User: A lone cysteine sits on the helical face where a nanobody meets my target, the bacterial flagellar protein FlgN.

The target is: MKSVRGEFVRKLGCLRLELQHLEESLRTNNLSGIEDQSRSIQDLLLDLVKQQRKLTRAEQLSLRPRFASLREDALHSLEVARRILDDSLEAMLVLVKSVQETSGYGRDAQGTSIMVDRKA

The starting nanobody is: QVQLQESGGGLVQPGGSLRLSCAASGSTLGDDPVGWYRQPPGKQREWVATILGPNKIYYADSVKGRFAISRDNAKNTVYLQMNDLKPEDTAVYYCNAYIDLQLSWGQGTQVTVSS

Predicted structure:
């Protein structure tokens, strides 16, 4: 059975690879992949938080230099996911507005009911 | 220091099979994550398959159902069984492993699928 440090490190490696797979699933619009990898990432993160509390201070310090690279990879993958989701939402809103205008459901250009309110 | 060495590549006809090996030295793989990648001629490297932990396996859509990844811890080796090979599978195949948060790559093995 591997040490607490060894298992923690192995699960960090798995997390990094799952993030890469999620990024690929997002780029290729693989919905089943997105679901599977998101679930796996959530499970890994929860388990890693619990295992981190079992690491000694010396073990935490020995791993600190490696966390910067992992953090950068995770933040990059999350930003890609956010951009893909924002682009998809924007395309969907354009389509919905176009259907409303061609089907006669909406109001004229001065109508008040179905405008997305942009807020900073 | 972990060193990875791929082997098992070669020339094979379409429809044929090959088994690639990714052997580790300098450390035990155990259940550490291992991936297979390939670089077709003139193209960028692309992901093929990954084995995570004891039993979680992912495949790229282009190889799903034809390729199988497996692990033999007694031999400190991860395998990629490639069946029903097609000309588009021609590439240099690489393995990598995450051991102690360090990513190690092998040197690659050439697979050529040609009549």
């Amino acid at each position: 059975m591997k040490s607490v440090r060894g298992e923690f490190v192995r699960k960090l490696g798995c997390l990094r690879l799952e993030l890469q797979h999620l990024e690929e699933s997002l780029r290729t619009n693989n919905l089943s992949g997105i679901e599977d990898q998101s679930r796996s990432i959530q499970d890994l993160l929860l388990d890693l938080v619990k295992q981190q509390r079992k690491l000694t201070r010396a073990e935490q310090l020995s791993l600190r230099p490696r966390f910067a690279s992992l953090r950068e990879d995770a933040l990059h993958s999350l930003e890609v996911a956010r951009r893909i989701l924002d682009d998809s939402l924007e395309a969907m809103l354009v389509l919905v507005k176009s259907v409303q205008e061609t089907s006669g459901y909406g109001r004229d250009a001065q109508g008040t009911s179905i405008m997305v309110d942009r807020k900073a | 220091q972990v060193q990875l060495q791929e082997s098992g590549g070669g020339l094979v006809q379409p429809g044929g099979s090959l088994r690639l090996s990714c052997a580790a030295s300098g450390s035990t793989l155990g259940d550490d994550p291992v991936g297979w990648y390939r670089q077709p001629p003139g193209k960028q490297r692309e992901w093929v398959a990954t084995i995570l932990g004891p039993n979680k396996i992912y495949y790229a859509d282009s190889v799903k159902g034809r390729f199988a990844i497996s692990r033999d811890n007694a031999k400190n080796t991860v395998y990629l069984q490639m069946n029903d090979l097609k000309p588009e599978d021609t590439a240099v195949y690489y393995c990598n492993a995450y051991i102690d948060l360090q990513l190690s790559w092998g040197q690659g093995t050439q697979v050529t699928v040609s009549s």

What holds them together?

Advisor: Everything said here about structures and binding comes from computational prediction, not measurement. Numbering is sequential along each chain rather than following an antibody scheme.

That cysteine, C14, and nearby L17 lie against binder P33 in CDR1 and L52 in CDR2. Binder W47, T50 and Y58 gather around target H21, while CDR3 reaches target V9, R16 and R66.

User: Tell me whether the binder substitution L103F improves affinity.

Advisor: Yes, predicted affinity improves. In CDR3, L103 has no steady contact, whereas F103 rests against target L17. The larger ring probably reaches a hydrophobic surface that leucine misses. This variant becomes the running best.

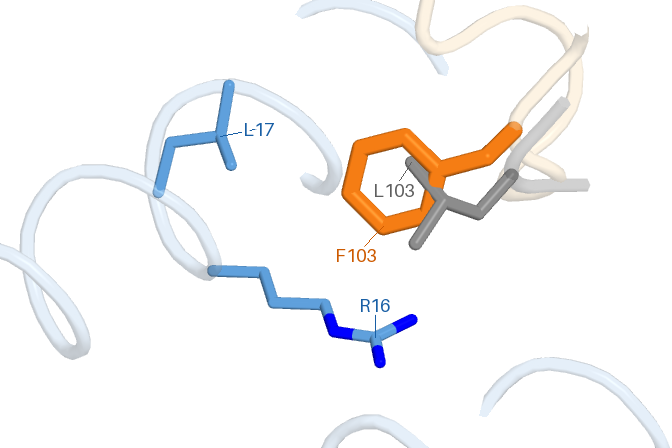
L103F beside target R16 and L17, with the old side chain gray, the new one orange and target residues blue. Each close-up shows one of several predicted models, with close polar atoms joined by dashes; only those that persist from model to model count as bonds in the text.

User: Consider L52N. Does it raise, lower or preserve binding?

Advisor: It is predicted to preserve it. Leucine touches target L17 and E18; asparagine lies against C14 and L17 and hydrogen-bonds to E18 and the C14 backbone. Binder K56 loses its hydrogen bond to target S40, so gains and losses may cancel. L52 stays.

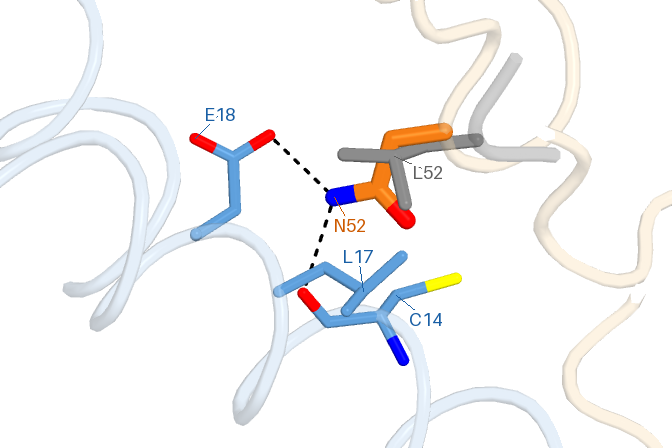
L52N with target C14, L17 and E18.

User: After Y58H with D100N, how well does the nanobody bind?

Advisor: Far less well, by prediction, with no reliable pose. Y58 in CDR2 normally hydrogen-bonds to target E18 and touches H21 and Q37, while D100 in CDR3 forms salt bridges with target R5 and R66. The shorter ring, the lost charge or both could be responsible.

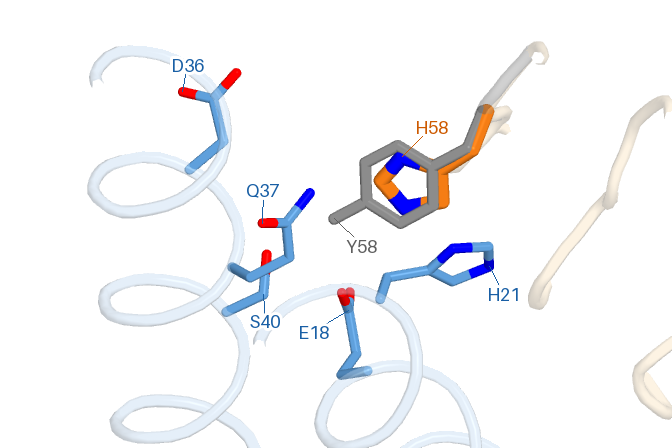
Y58H overlaid on the earlier pose, near target E18, H21 and Q37.

User: I need a binder at least as good as the running best. Does P33Y clear that bar?

Advisor: No, predicted binding falls far short. Proline fits against target C14 and L17, and the tyrosine variant cannot be placed confidently. Its ring may be too bulky, or the loop may need proline's rigidity.

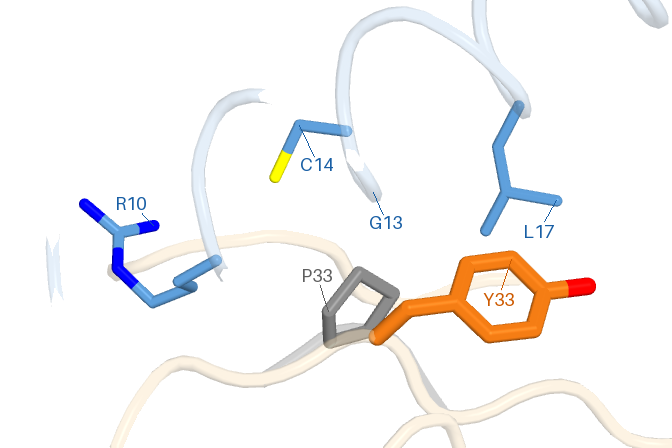
P33Y overlaid on the earlier pose, near target C14 and L17.

User: Is Y98I with D100V a gain-of-affinity pair?

Advisor: No, it sharply reduces predicted affinity and leaves the pose uncertain. In CDR3, Y98 covers target G13, R16 and L17 and hydrogen-bonds to R16. This trial removes both that ring and D100's charge, so neither can be singled out.

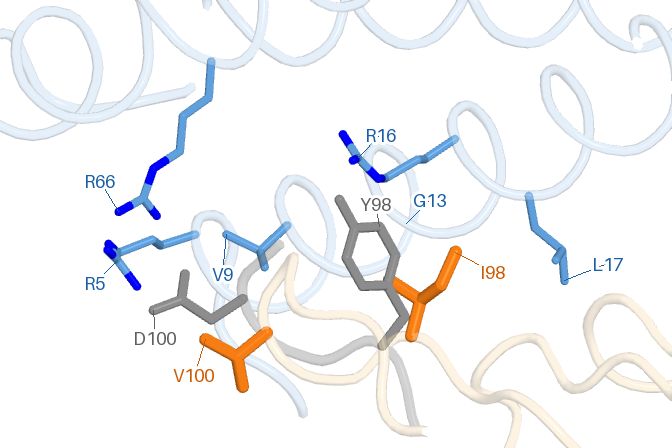
Y98I and D100V with target R5, G13, R16 and R66.

User: Does Y58R with Y98W improve affinity?

Advisor: Yes, modelled affinity improves. R58 turns a hydrogen bond to target E18 into a salt bridge and still touches H21 and Q37. W98 gives up the hydrogen bond to target R16 for one to the V9 backbone, lying across L12, G13 and R16.

Elsewhere, binder W47 gains target E24 and binder D61 gains target N30, while the D100 bridge to target R66 and the L101 contact with target L12 disappear. Charge pairing and the broader ring may each help, and both substitutions join the running best.

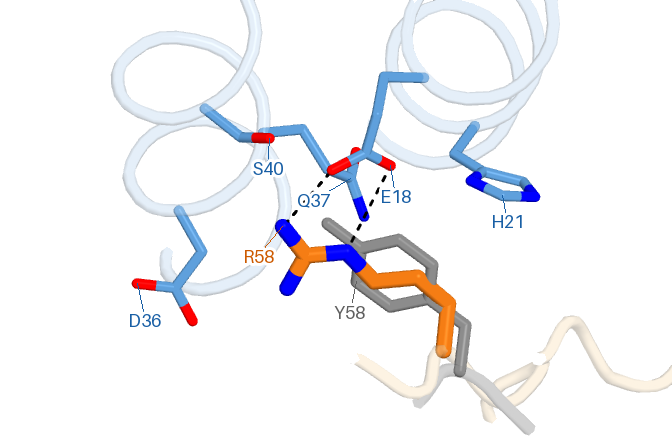
Y58R with target E18, H21 and Q37.

User: Consider R58N. Does binding rise, fall or hold?

Advisor: It is predicted to fall steeply, and no dependable pose emerges. Short, neutral asparagine cannot replace arginine's salt bridge to target E18 and probably lacks its reach to H21 and Q37.

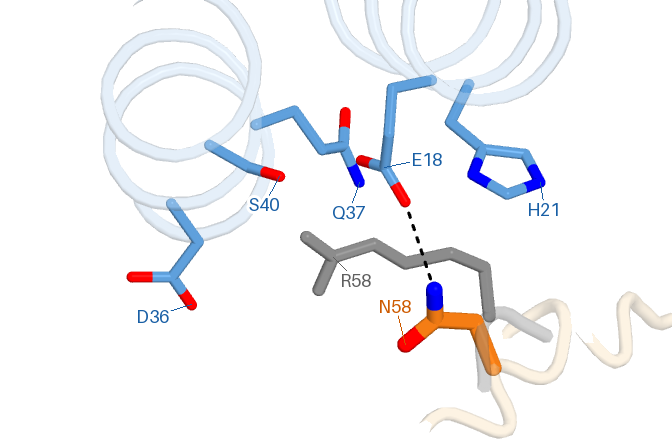
R58N with target E18, H21 and Q37.

User: After L52W, how well does it bind?

Advisor: Much less well, in the model. Leucine nestles among target C14, L17, E18 and H21, with a backbone hydrogen bond to R10; tryptophan keeps only C14. Binder W47, K56 and R58 also lose contacts, despite some new packing nearby, suggesting that the bulky ring displaces its neighbours.

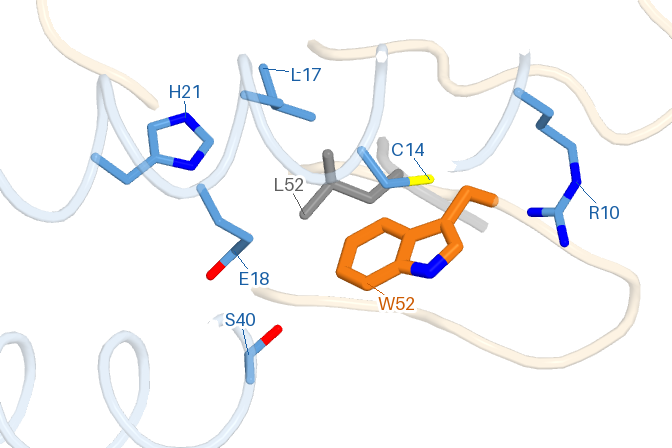
L52W with target C14, L17, E18 and H21.

User: Does D32Y with F103L at least match the running best?

Advisor: No, its predicted binding falls short. In CDR1, Y32 leans on target R10, which aspartate only grazes. However, L103 loses the ring's contacts with target R16 and L17, and binder W98 loses target L12 and its bond to V9.

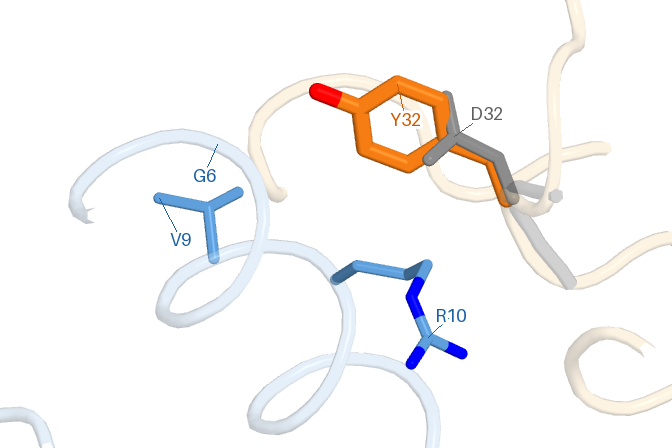
D32Y with target G6, V9 and R10.

User: Is D32G with R58M a gain in affinity?

Advisor: No, computed affinity drops. Binder position 32 still only brushes target R10. Methionine keeps target H21 but loses Q37 and the E18 salt bridge, which binder K56 takes up. Binder T50 also lets go of H21. Losing arginine is a plausible cause, though glycine's flexibility could contribute.

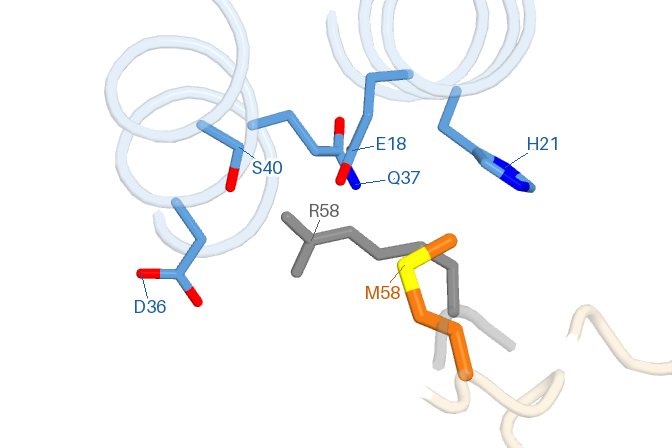
R58M with target E18, H21 and Q37.

User: Tell me whether R58H improves affinity.

Advisor: No, predicted affinity drops greatly. Histidine hydrogen-bonds to target E18, but the salt bridge and the packing against H21 and Q37 are gone. A polar link to E18 alone seems insufficient.

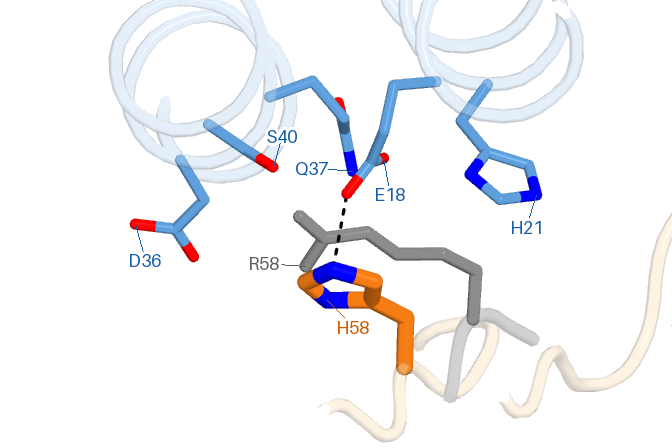
R58H with target E18, H21 and Q37.

User: Consider F103L alone. Does it raise, lower or preserve binding?

Advisor: It lowers predicted binding. Leucine releases target R16 and L17, and binder W98 again loses target L12 and its bond to V9, although binder D100 and L101 regain earlier contacts. F103 may both cover the helix and hold W98 in place.

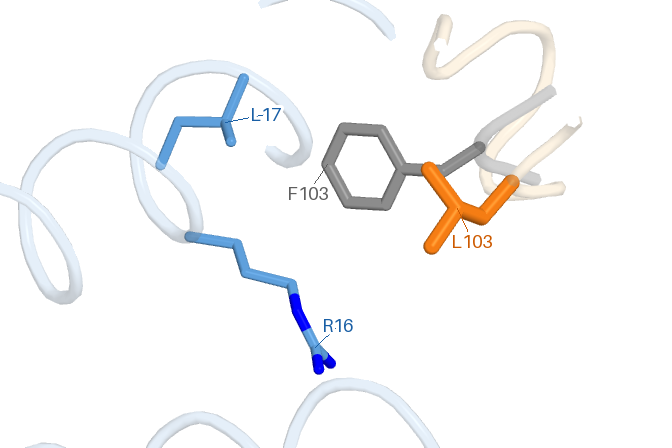
F103L with target R16 and L17.

User: How well does it bind after P33Y with Q102F?

Advisor: It is expected to bind far less well, and has no trustworthy pose. The trial replaces the proline against target C14 and L17 and a CDR3 glutamine against target R66. P33Y is already damaging alone, so this says little about Q102F.

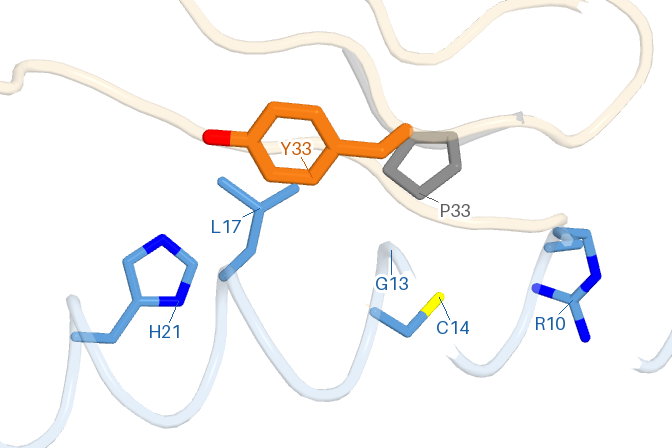
P33Y overlaid on the earlier pose, near target G13, C14 and L17.

User: The running best is my bar. Does D32E with R58T clear it?

Advisor: No, modelled binding falls far below it, with the pose unresolved. Glutamate keeps the charge at a position that hardly reaches target R10, whereas threonine cannot form the salt bridge with target E18. R58T is the likelier cause, though it is not isolated.

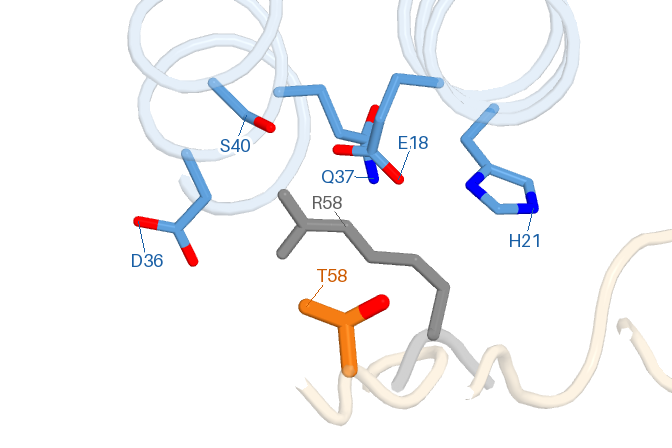
R58T with target E18, H21 and Q37.

User: Is K56Y a gain-of-affinity substitution?

Advisor: No, it greatly reduces predicted affinity, and the variant finds no convincing placement. K56 in CDR2 hydrogen-bonds to target S40 and in some designs pairs with target E18. A flexible, positive side chain probably suits this polar patch better than a ring.

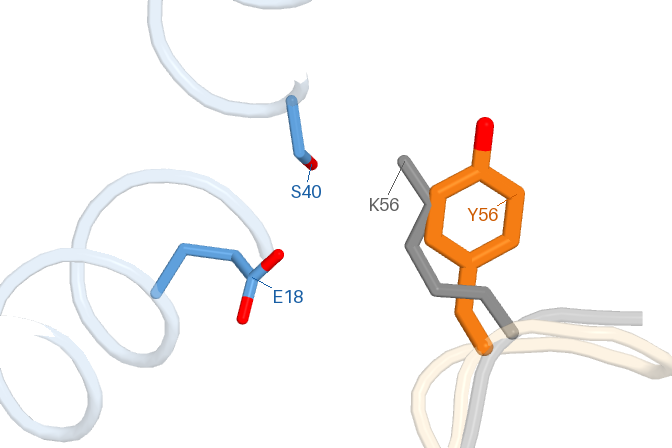
K56Y with target E18 and S40.

User: Does L101I with F103I improve affinity?

Advisor: No, expected affinity drops. In CDR3, I101 keeps target V9 and R66 but loses L63, while I103 no longer holds target R16 and L17. Binder W98 loses the same contacts as with F103L, which points to the missing ring without clearing L101I.

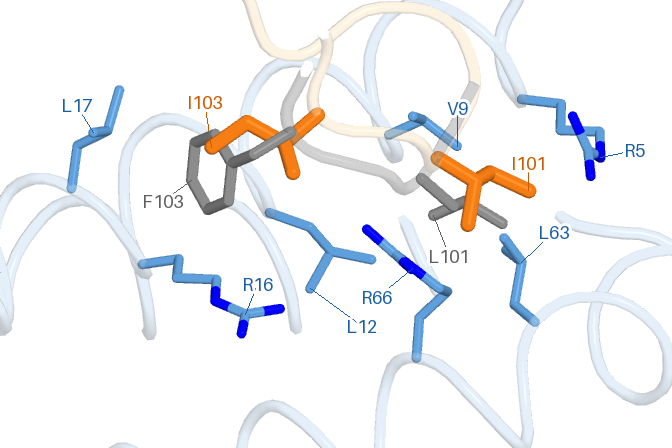
L101I and F103I with target V9, R16, L17, L63 and R66.

User: Consider P33G. Is binding raised, lowered or preserved?

Advisor: Greatly lowered, by prediction, with no settled pose. Glycine has no side chain to lay against target C14 and L17. Since tyrosine also fares badly, proline's compact, rigid shape seems to matter.

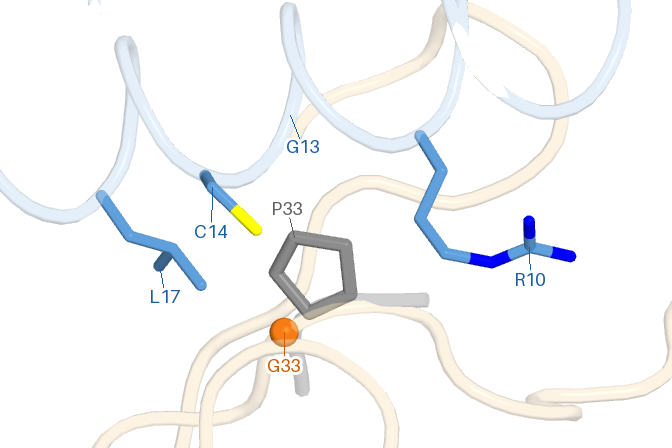
P33G with target G13, C14 and L17.

User: After T50Y with L52Q, how well does it bind?

Advisor: Predicted binding is far weaker, and the pose is uncertain. T50 in CDR2 hydrogen-bonds to target H21, which binder L52 also touches. Because position 52 earlier tolerates polar asparagine, crowding by Y50 is plausible, but the longer glutamine may hurt too.

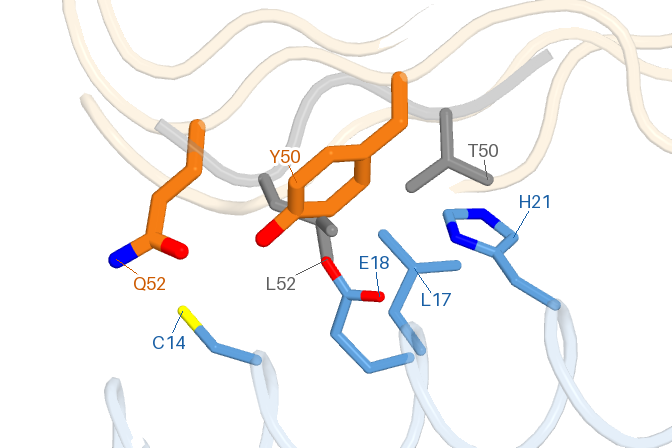
T50Y and L52Q with target C14, L17, E18 and H21.

User: Is the D32N variant at least as good as the running best?

Advisor: Yes, and it surpasses it in predicted binding. Asparagine, like aspartate, only skims target R10. Neighbouring binder D31 gains a salt bridge with target K2, while binder W98 and L101 lose packing against target R16 and R66, respectively. Removing the charge may let CDR1 settle differently, but position 32's own contacts do not explain the gain. D32N is carried forward.

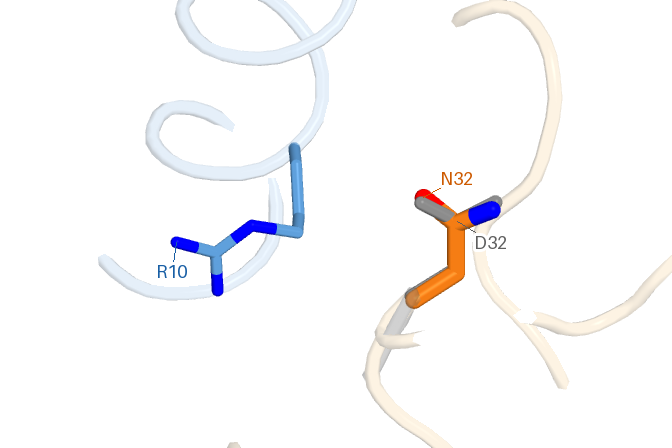
D32N with target R10.

User: Which design is best overall?

Advisor: The one carrying D32N, Y58R, Y98W and L103F. It has a confidently modelled interface and is predicted to bind far better than the start.

Its sequence is: QVQLQESGGGLVQPGGSLRLSCAASGSTLGDNPVGWYRQPPGKQREWVATILGPNKIRYADSVKGRFAISRDNAKNTVYLQMNDLKPEDTAVYYCNAWIDLQFSWGQGTQVTVSS

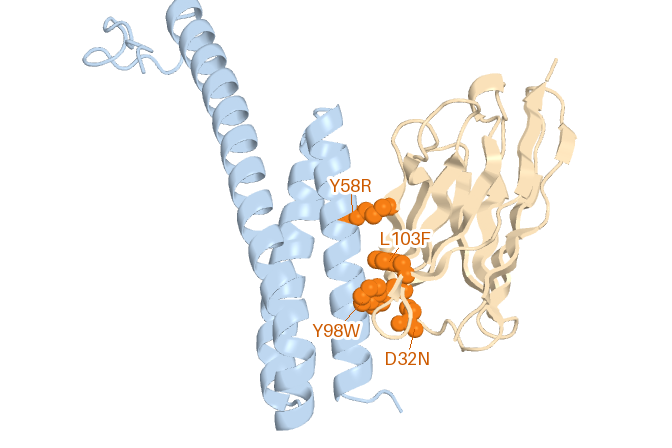
The whole final complex, with the target pale blue, the binder pale orange and side chains that differ from the start as orange spheres.

User: What does this target want from a binder?

Advisor: The predictions favor compact side chains against target C14 and L17: proline at binder position 33 and leucine at 52, where asparagine is also tolerated. Around target E18, H21 and S40, they favor binder T50, K56 and a long residue at 58 that both bonds to E18 and touches H21.

In CDR3, they favor F103 over target R16 and L17, L101 against target V9 and L63, and W98 along the helix, though its benefit cannot be separated from R58's. At the edge, neutral N32 is preferred to aspartate. Binder D100 changes only in pairs, so its importance remains open.

They disfavor tyrosine or glycine at binder position 33, large rings at 52 or 56, shorter side chains at 58, and aliphatic replacements for the ring at 103.